The target is the phosphocarrier protein HPr from Bacillales.

Target sequence: MKEQSVIVQLESGLHARPASEFVSAAQRFSSKISLQVGDKTVDGKSILGILSLAVAKGTQVVVQADGQDEEEAVRALTSILASAQ

Starting nanobody, numbered sequentially along the chain: QVQLQQSGGGLVQAGGSLRLSCAASGRTSGPLIMGWFRQAPGKEREFVGGINWIINETTYADSVRGRFTISRDDAKATVYLQMNSLKPEDTAVYYCATGYVFDISTSPEDYDIWGQGTQVTVSS

In silico complex, binder last:
Amino acid sequence: MKEQSVIVQLESGLHARPASEFVSAAQRFSSKISLQVGDKTVDGKSILGILSLAVAKGTQVVVQADGQDEEEAVRALTSILASAQ
Amino acid sequence: QVQLQQSGGGLVQAGGSLRLSCAASGRTSGPLIMGWFRQAPGKEREFVGGINWIINETTYADSVRGRFTISRDDAKATVYLQMNSLKPEDTAVYYCATGYVFDISTSPEDYDIWGQGTQVTVSS
């Protein structure tokens, strides 16, 4: 398992379009993907799970991946969250 | 493991067109971007353009903007570089590459997997 903490730089956080983009990217990996904010952890491949976190710009999140491509998944998904989009 | 197989290329007169292809095999998931680079003899590899697979956005180097177009065919796992209005200075070996970063990068170091290269020669 691999995980990394990142501060969300997306202007709209993980709402609507950025959330769907994150889920689409997460679904490209075979690893189990989880996103943790505080004590809440959700499936990173679930649009409803992601939206339930109500992540805003500046929120610290932990991206977790467990599987064959876990290192690539953590790198790719944190790069989305750190994007200035 | 992803491998990139390039095709297309060749000799063309100035003003002509060529389409390069970059087909991914073994690809199932993962890479977020595809970039095109080129290298002329005695020069460093330079960015030509790229595409983000997630949002389908493209970026081009200023020297090719308006003349080159990147497109994709998801069913064939293939990305194309359509090169129009070719000039002798476009002569180079063209490479496709893919990586795991979200923003399209002009830096070769951000790309993990590279195609074998294809020669494009534009005669005056």

All structures and binding effects described here are predicted by computation, and none has been measured in the laboratory.

## Round 1

The starting nanobody, the initial template, receives Val101Ile + Phe102Tyr + Thr106Ser in CDR3. Val101 grazes target Ser79, Phe102 hydrogen-bonds through its backbone to Ser79 and rests against target Ile80 and Gln85, and Thr106 has no steady contact. Introduced into the binder, these substitutions compromise predicted affinity. The variant has no reliable placement, so the cause is unclear.

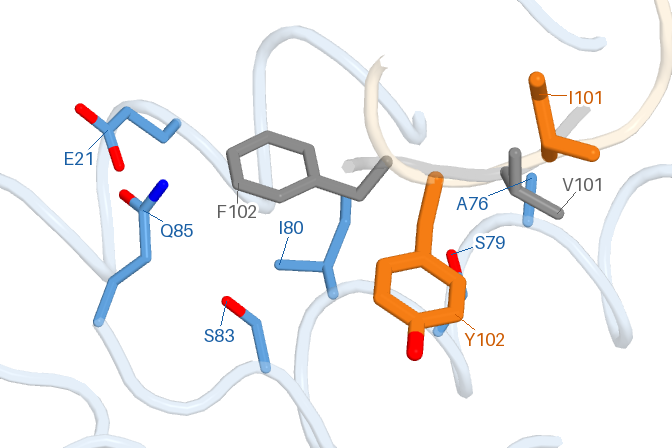
Phe102Tyr and Val101Ile overlaid on the template pose near target Ser79, Ile80 and Gln85, with old side chains gray, new ones orange and target residues blue. Here and below, any dashes link polar atoms that lie close in one sampled model; the description keeps to bonds found in a majority of the models.

## Round 2

Trp53Leu + Val101Pro + Asp112Glu alters CDR2 and CDR3. Trp53 and Val101 brush target Arg28 and Ser79, respectively, while Asp112 forms a salt bridge with target Arg75. Under these substitutions, predicted binding is worse, and no dependable pose emerges. Proline may constrain CDR3 unfavorably, although its effect is not isolated.

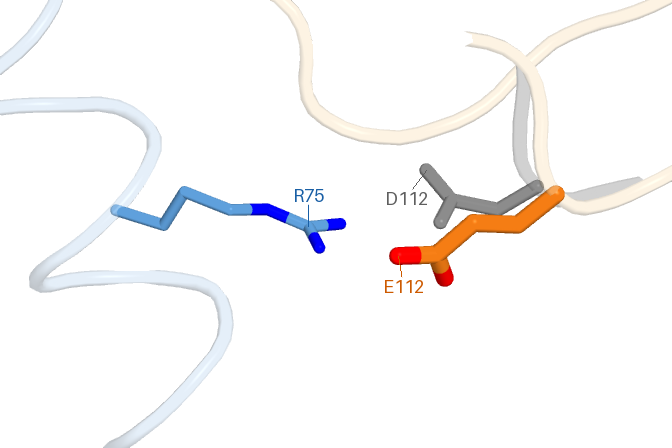
Asp112Glu overlaid on the template pose beside target Arg75.

## Round 3

Pro31Tyr + Phe102Tyr replaces CDR1 Pro31, whose backbone hydrogen-bonds to target Arg28, and Phe102, which meets target Ser79, Ile80 and Gln85. If tested, the pair should come out behind the template. Its position on the target is uncertain, leaving no contacts to explain the decline.

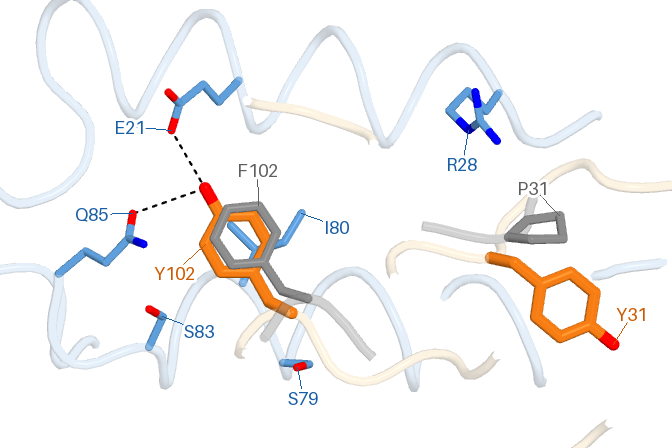
Phe102Tyr and Pro31Tyr with target Glu21, Arg28, Ser79 and Ile80.

## Round 4

Pro31Tyr + Val101Ile + Phe102Tyr changes the same two residues along with Val101, a marginal contact of target Ser79. The variant is predicted to bind more strongly than the template, and replaces it.

Tyr102 hydrogen-bonds to target Glu21 and lies against Ile80 and Ser83, while binder Asp103 reaches target Gln85. Tyr31 and Ile101 touch target Arg28 and Ser79 only lightly. Binder Tyr100 leaves target Phe29 and Glu72, and binder Asp112 loses its salt bridge. Ile101 alone distinguishes this variant from round 3, yet it did not suffice beside Tyr102 in round 1. The benefit therefore seems to depend on the combination, perhaps through a loop shape that brings the new hydroxyl to Glu21.

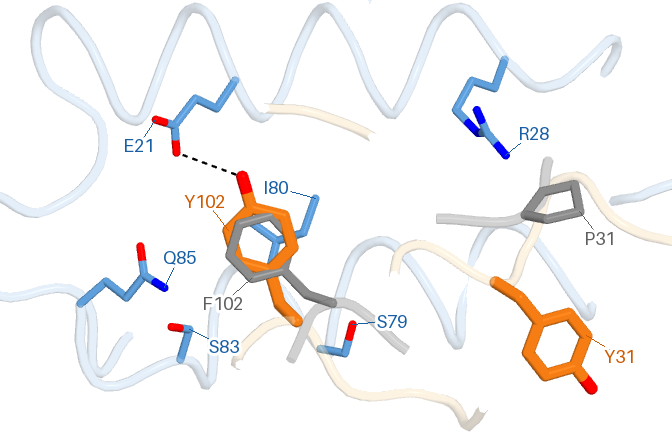
Phe102Tyr and Pro31Tyr near target Glu21, Arg28, Ile80 and Ser83.

## Round 5

Tyr31Asp places a negative charge at a CDR1 position that only skims target Arg28. Introduced alone, it severely compromises predicted affinity, and the complex becomes poorly defined. So light a contact does not explain the loss. Position 31 may help shape the loop in a way that aspartate cannot.

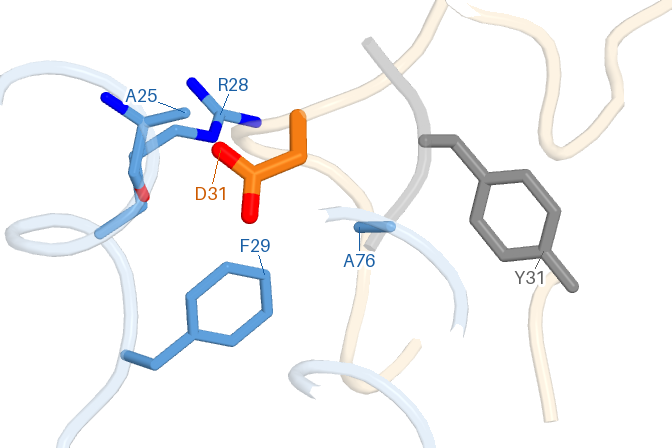
Tyr31Asp overlaid on the template pose near target Ala25, Arg28, Phe29 and Ala76.

## Round 6

In Ile55Ser + Tyr100Phe + Pro108Ala, CDR2 Ile55 lies against target Glu21, CDR3 Tyr100 against target Arg75, and Pro108 has no lasting contact. Under these substitutions, modelled binding is better, and all three enter the template.

Phe100 spans target Glu72, Arg75 and Ala76. Ser55 merely brushes target Arg17 and Glu21, and Ala108 stays off the interface. Binder Leu32 and Asp103 gain contact with target Arg28 and Ser83, respectively. Without its hydroxyl, the ring at 100 may settle better against the nonpolar parts of the helix, but the credit remains shared.

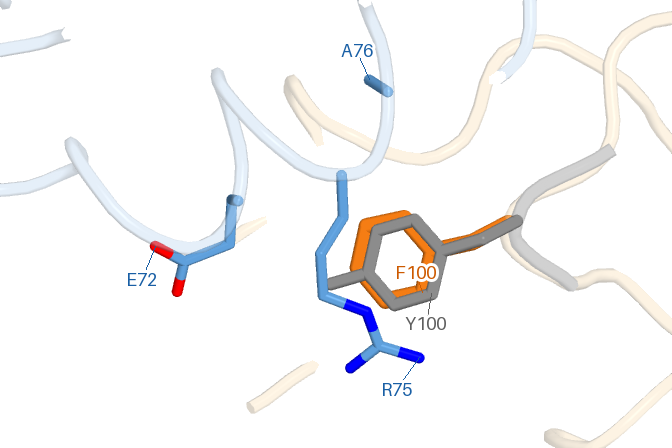
Tyr100Phe with target Glu72, Arg75 and Ala76.

## Round 7

Gly30Leu + Ile54Tyr + Phe100Asp involves all three CDRs. Gly30 sits just within reach of target Phe29, Glu72 and Ala76, Ile54 rests on target Glu21, Ser24 and Ala25, and Phe100 covers target Glu72, Arg75 and Ala76. If tested, the variant should fall far behind the template. No convincing pose is found. Crowding at 30 or 54 and loss of the ring at 100 are all plausible causes.

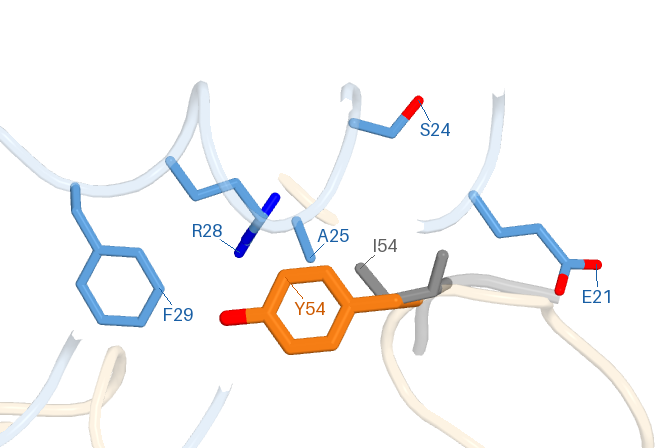
Ile54Tyr with target Glu21, Ser24, Ala25 and Arg28.

## Round 8

Thr106Ser + Asp110Lys changes two CDR3 residues that have no steady contact with HPr. The variant is expected to show stronger binding, and becomes the template. Neither new residue engages the target, and binder Glu57 loses a salt bridge with target Arg17. The contacts do not explain the gain, which may arise from loop conformation or overall charge.

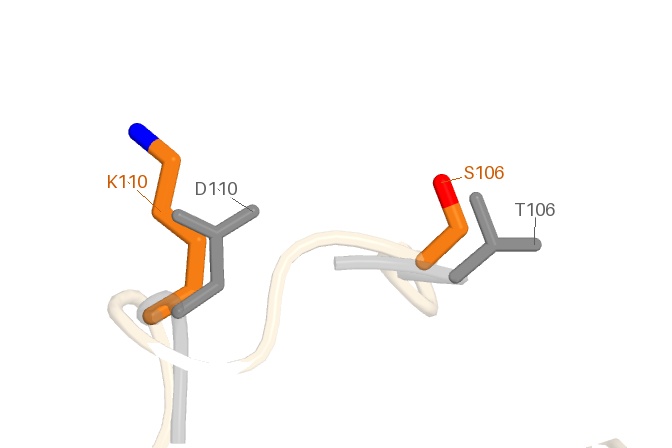
Thr106Ser and Asp110Lys, with no target residue close enough to be drawn.

## Round 9

Gly30His + Leu32Met + Tyr102Lys replaces the lightly engaged Gly30, Leu32 on target Arg28, Ala76 and Ile80, and Tyr102, which meets target Glu21 and Ile80. Together, the substitutions greatly compromise predicted affinity and leave the binding mode unresolved. Lysine could in principle pair with Glu21, but it lacks a ring to cover Ile80, and either CDR1 change may also interfere.

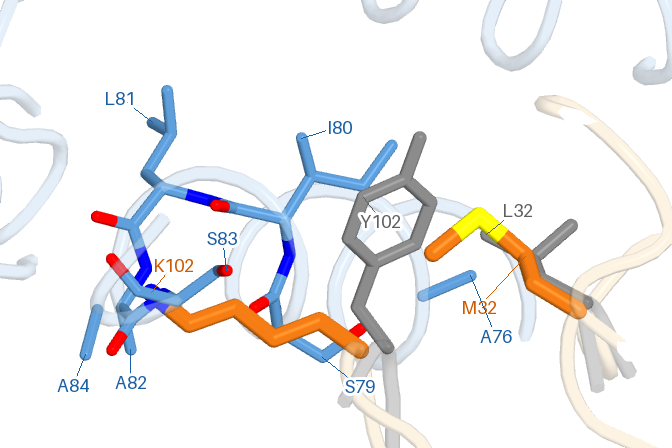
Leu32Met and Tyr102Lys overlaid on the template pose near target Ala76, Ser79, Ile80 and Ser83.

## Round 10

In Tyr31Asp + Phe100Asp + Asp112Tyr, Tyr31 and Asp112 graze target Arg28 and Arg75, respectively, while Phe100 lies across target Glu72, Arg75 and Ala76. Under these substitutions, predicted binding is far worse.

Asp100 forms a salt bridge with target Arg75, but Asp31 and Tyr112 make no steady contact. Binder Arg27 loses its hydrogen bond to the target Gln68 backbone and its salt bridge with Glu72, and approaches the like-charged target Arg28. Binder Leu32 leaves Arg28, although binder Ile54 reaches it and Tyr102 gains a backbone hydrogen bond to target Ser79. The displacement of CDR1 probably outweighs these gains, consistent with the cost of Tyr31Asp alone.

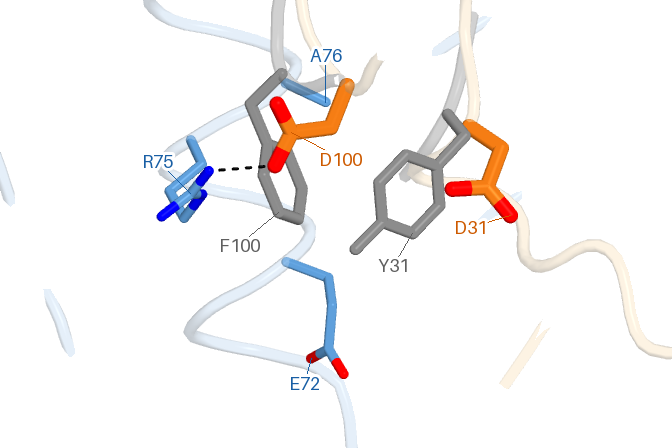
Phe100Asp and Tyr31Asp, with target Glu72, Arg75 and Ala76.

## Round 11

Ile54Phe + Phe100Met + Asp103Ser replaces Ile54 on target Glu21, Ser24 and Ala25, Phe100 on the helix bearing target Arg75, and Asp103, which hydrogen-bonds to target Ser83, Gln85 and the Ala84 backbone. If tested, the variant should trail the template by a wide margin. It cannot be placed with confidence. Serine may be too short to sustain the bonds at the target's C-terminus, and both hydrophobic contacts change shape simultaneously.

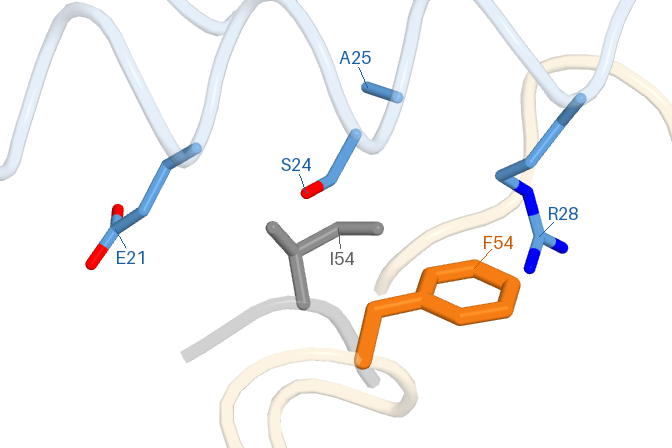
Ile54Phe overlaid on the template pose beside target Glu21, Ser24, Ala25 and Arg28.

## Round 12

Arg27Tyr + Ile54Leu + Ile101Leu alters CDR1 Arg27, which binds the target Gln68 backbone and pairs with Glu72. Ile54 meets target Glu21, Ser24 and Ala25, and Ile101 brushes target Ser79. The variant is predicted to bind much more weakly than the template, and it has no settled pose. Loss of the charge pair is a likely contributor, though the isoleucines' branching may also matter.

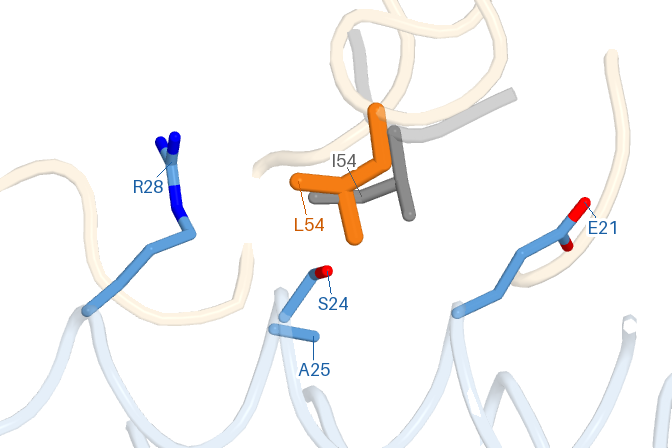
Ile54Leu overlaid on the template pose beside target Glu21, Ser24, Ala25 and Arg28.

## Round 13

Arg27Leu + Gly30Arg + Leu32Arg is confined to CDR1, where Arg27 holds target Gln68 and Glu72, Gly30 skims target Phe29, Glu72 and Ala76, and Leu32 rests on target Arg28, Ala76 and Ile80. Introduced together, they sharply reduce predicted affinity, and no reliable complex forms. The new arginines probably compensate poorly for the old one, since they bring bulk and charge to a partly nonpolar surface.

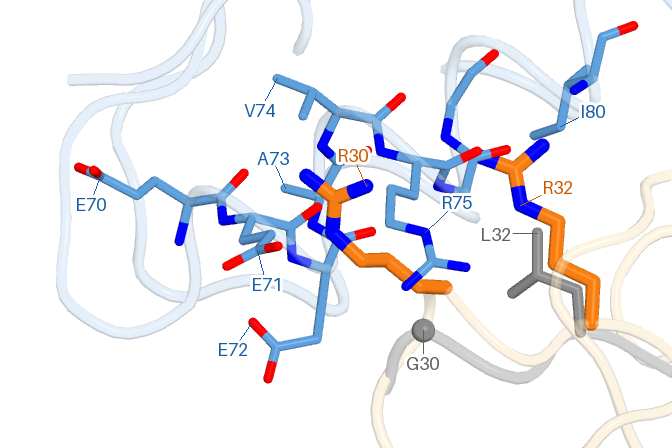
Leu32Arg and Gly30Arg overlaid on the template pose near target Glu72, Ala76 and Ile80.

## Round 14

Gly30Leu + Phe100Tyr changes two residues that both face target Glu72 and Ala76, with Phe100 also contacting Arg75. Under this pair, modelled binding is far worse and the pose is uncertain. Earlier templates accommodated Tyr100, so the likelier difficulty is a leucine where glycine had no side chain.

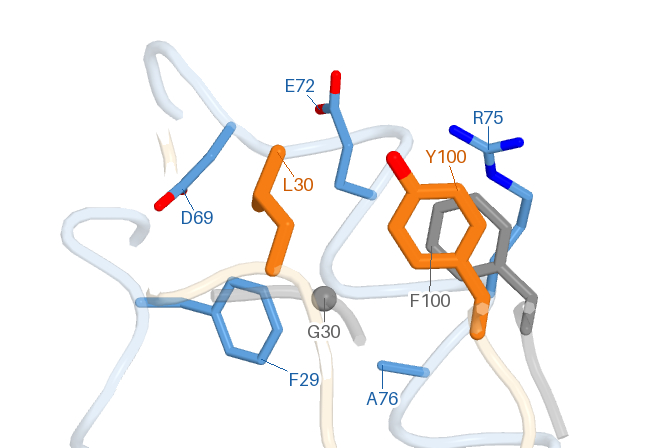
Phe100Tyr and Gly30Leu near target Phe29, Glu72, Arg75 and Ala76.

## Round 15

Leu32His replaces the CDR1 side chain lying against target Arg28, Ala76 and Ile80. If tested, it should come out far behind the template. The variant has no trustworthy placement, and here a single substitution is responsible. A flat, polar imidazole probably suits the methyl-rich surface of Ala76 and Ile80 less well than leucine does.

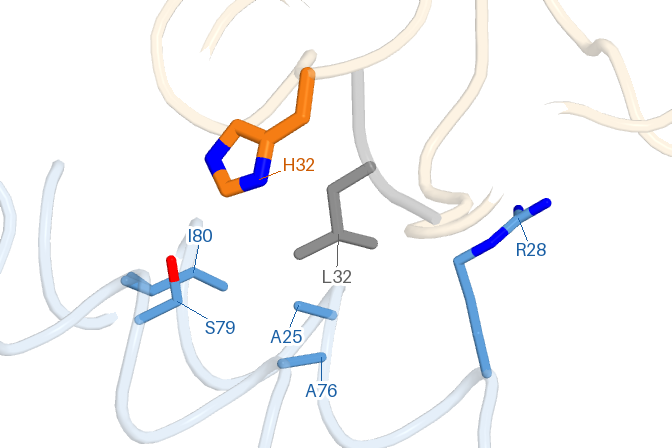
Leu32His with target Arg28, Ala76 and Ile80.

## Round 16

In Ser55Thr + Phe100Asp, Ser55 lightly touches target Arg17 and Glu21, and Phe100 spans target Glu72, Arg75 and Ala76. The variant is expected to bind more weakly than the template.

Thr55 settles against target Glu21, and Asp100 contacts and pairs with Arg75 but leaves Glu72 and Ala76. Binder Arg27 gains packing with target Glu72, as does Tyr102 with Glu21 and Ser83, whereas binder Ser29 loses its hydrogen bonds and packing with target Arg28. As in round 10, the salt bridge accompanies a disturbed CDR1 and appears not to replace the ring.

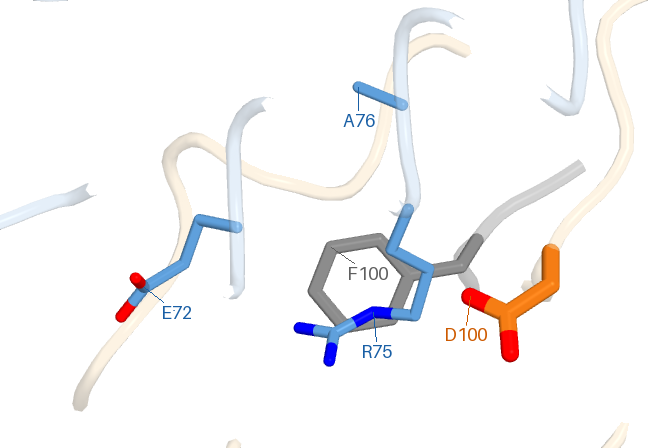
Phe100Asp with target Glu72, Arg75 and Ala76.

## Round 17

Phe100Tyr + Tyr102Phe restores both starting residues, replacing Phe100 on target Glu72, Arg75 and Ala76 and Tyr102 on target Glu21 and Ile80. Introduced into the binder, the pair lowers predicted affinity. Tyr100 keeps the same partners, and Phe102 touches target Glu21, Ile80, Ser83 and Gln85 but cannot hydrogen-bond through its side chain. The lost bond to Glu21 is a plausible cause, although the hydroxyl added at 100 may contribute.

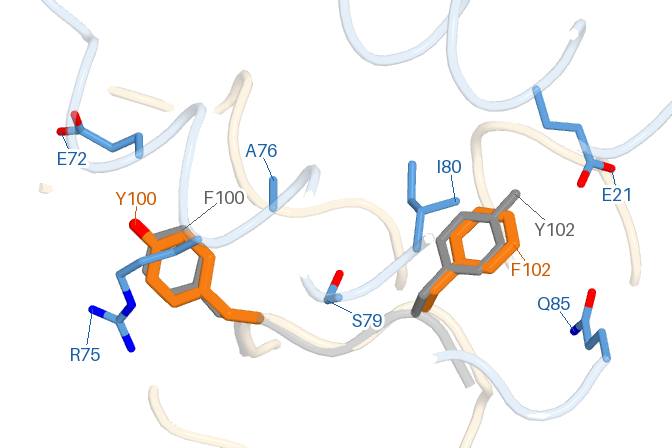
Tyr102Phe and Phe100Tyr with target Glu21, Glu72, Arg75, Ala76 and Ile80.

## Round 18

Arg27Leu + Ser55Gln + Phe100Val replaces Arg27 at target Gln68 and Glu72, the loosely engaged Ser55 near target Arg17 and Glu21, and Phe100 over target Glu72, Arg75 and Ala76. Under these substitutions, predicted binding is much worse, without a well-defined pose. Removing both the charge and the ring that engage Glu72 probably loosens that edge of the interface.

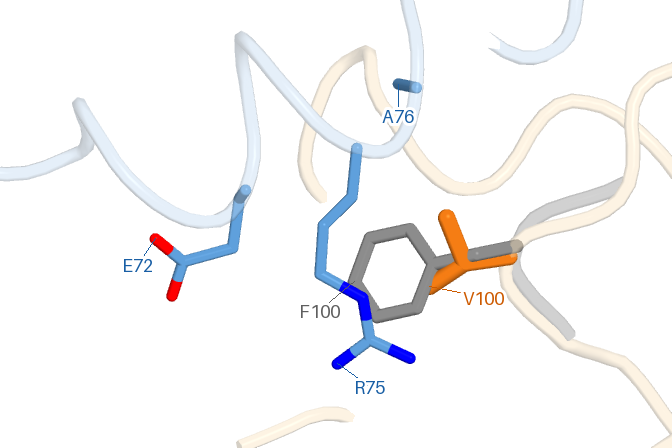
Phe100Val overlaid on the template pose beside target Glu72, Arg75 and Ala76.

## Round 19

Trp53Leu shrinks a CDR2 residue that now has no steady target contact. If tested, it should come out ahead of the template, and it is retained. Leu53 also stays off the target. Binder Tyr102 regains target Ser83, while binder framework Arg72 comes near the like-charged target Arg28. The benefit seems indirect, perhaps because neighboring loops gain room. Its presence in round 2 shows how a substitution can fare differently with other partners and another template.

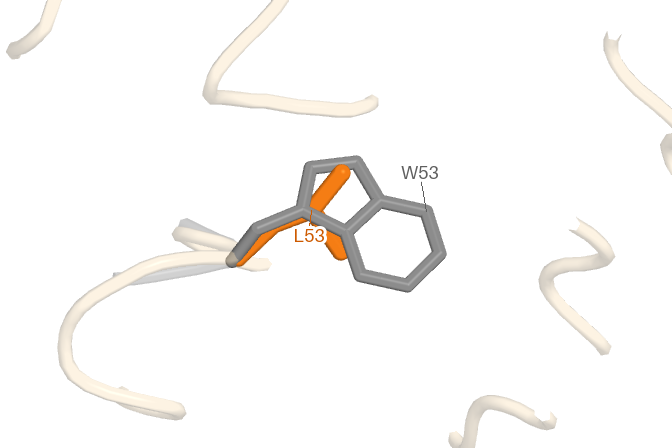
Trp53Leu, with no target residue close enough to be drawn.

## The resulting design

The best design carries Pro31Tyr + Trp53Leu + Ile55Ser + Tyr100Phe + Val101Ile + Phe102Tyr + Thr106Ser + Pro108Ala + Asp110Lys. It is predicted to bind far better than the starting nanobody, with a confidently modelled interface.

Final sequence: QVQLQQSGGGLVQAGGSLRLSCAASGRTSGYLIMGWFRQAPGKEREFVGGINLISNETTYADSVRGRFTISRDDAKATVYLQMNSLKPEDTAVYYCATGFIYDISSSAEKYDIWGQGTQVTVSS

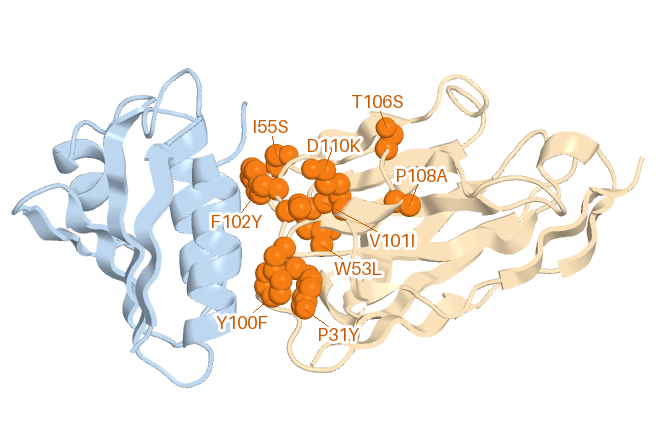
The whole final complex, with the target pale blue, the binder pale orange and side chains that differ from the start as orange spheres.

## What HPr asks of a binder

The predictions favor hydrophobic side chains against the target's helices: binder Leu32 on Arg28, Ala76 and Ile80, Ile54 on Glu21, Ser24 and Ala25, and Phe100 on Glu72, Arg75 and Ala76. Binder Tyr102 combines a ring for target Ile80 and Ser83 with a hydroxyl for Glu21. Polar contacts border this core. Binder Arg27 supplies a positive charge for target Glu72 and bonds to Gln68, binder Ser29 hydrogen-bonds with target Arg28, and binder Asp103 secures the target's C-terminus. Away from the main contacts, the models prefer leucine to tryptophan at binder position 53, and Ile101 alongside Tyr31 and Tyr102.

The clearest substitutions to avoid are aspartate at binder position 31 and histidine at 32, each strongly disfavored by itself. The predictions also discourage enlarging Gly30, replacing Arg27, Ile54 or Asp103, and trading the ring at 100 for a salt bridge, although that evidence comes only from combined substitutions.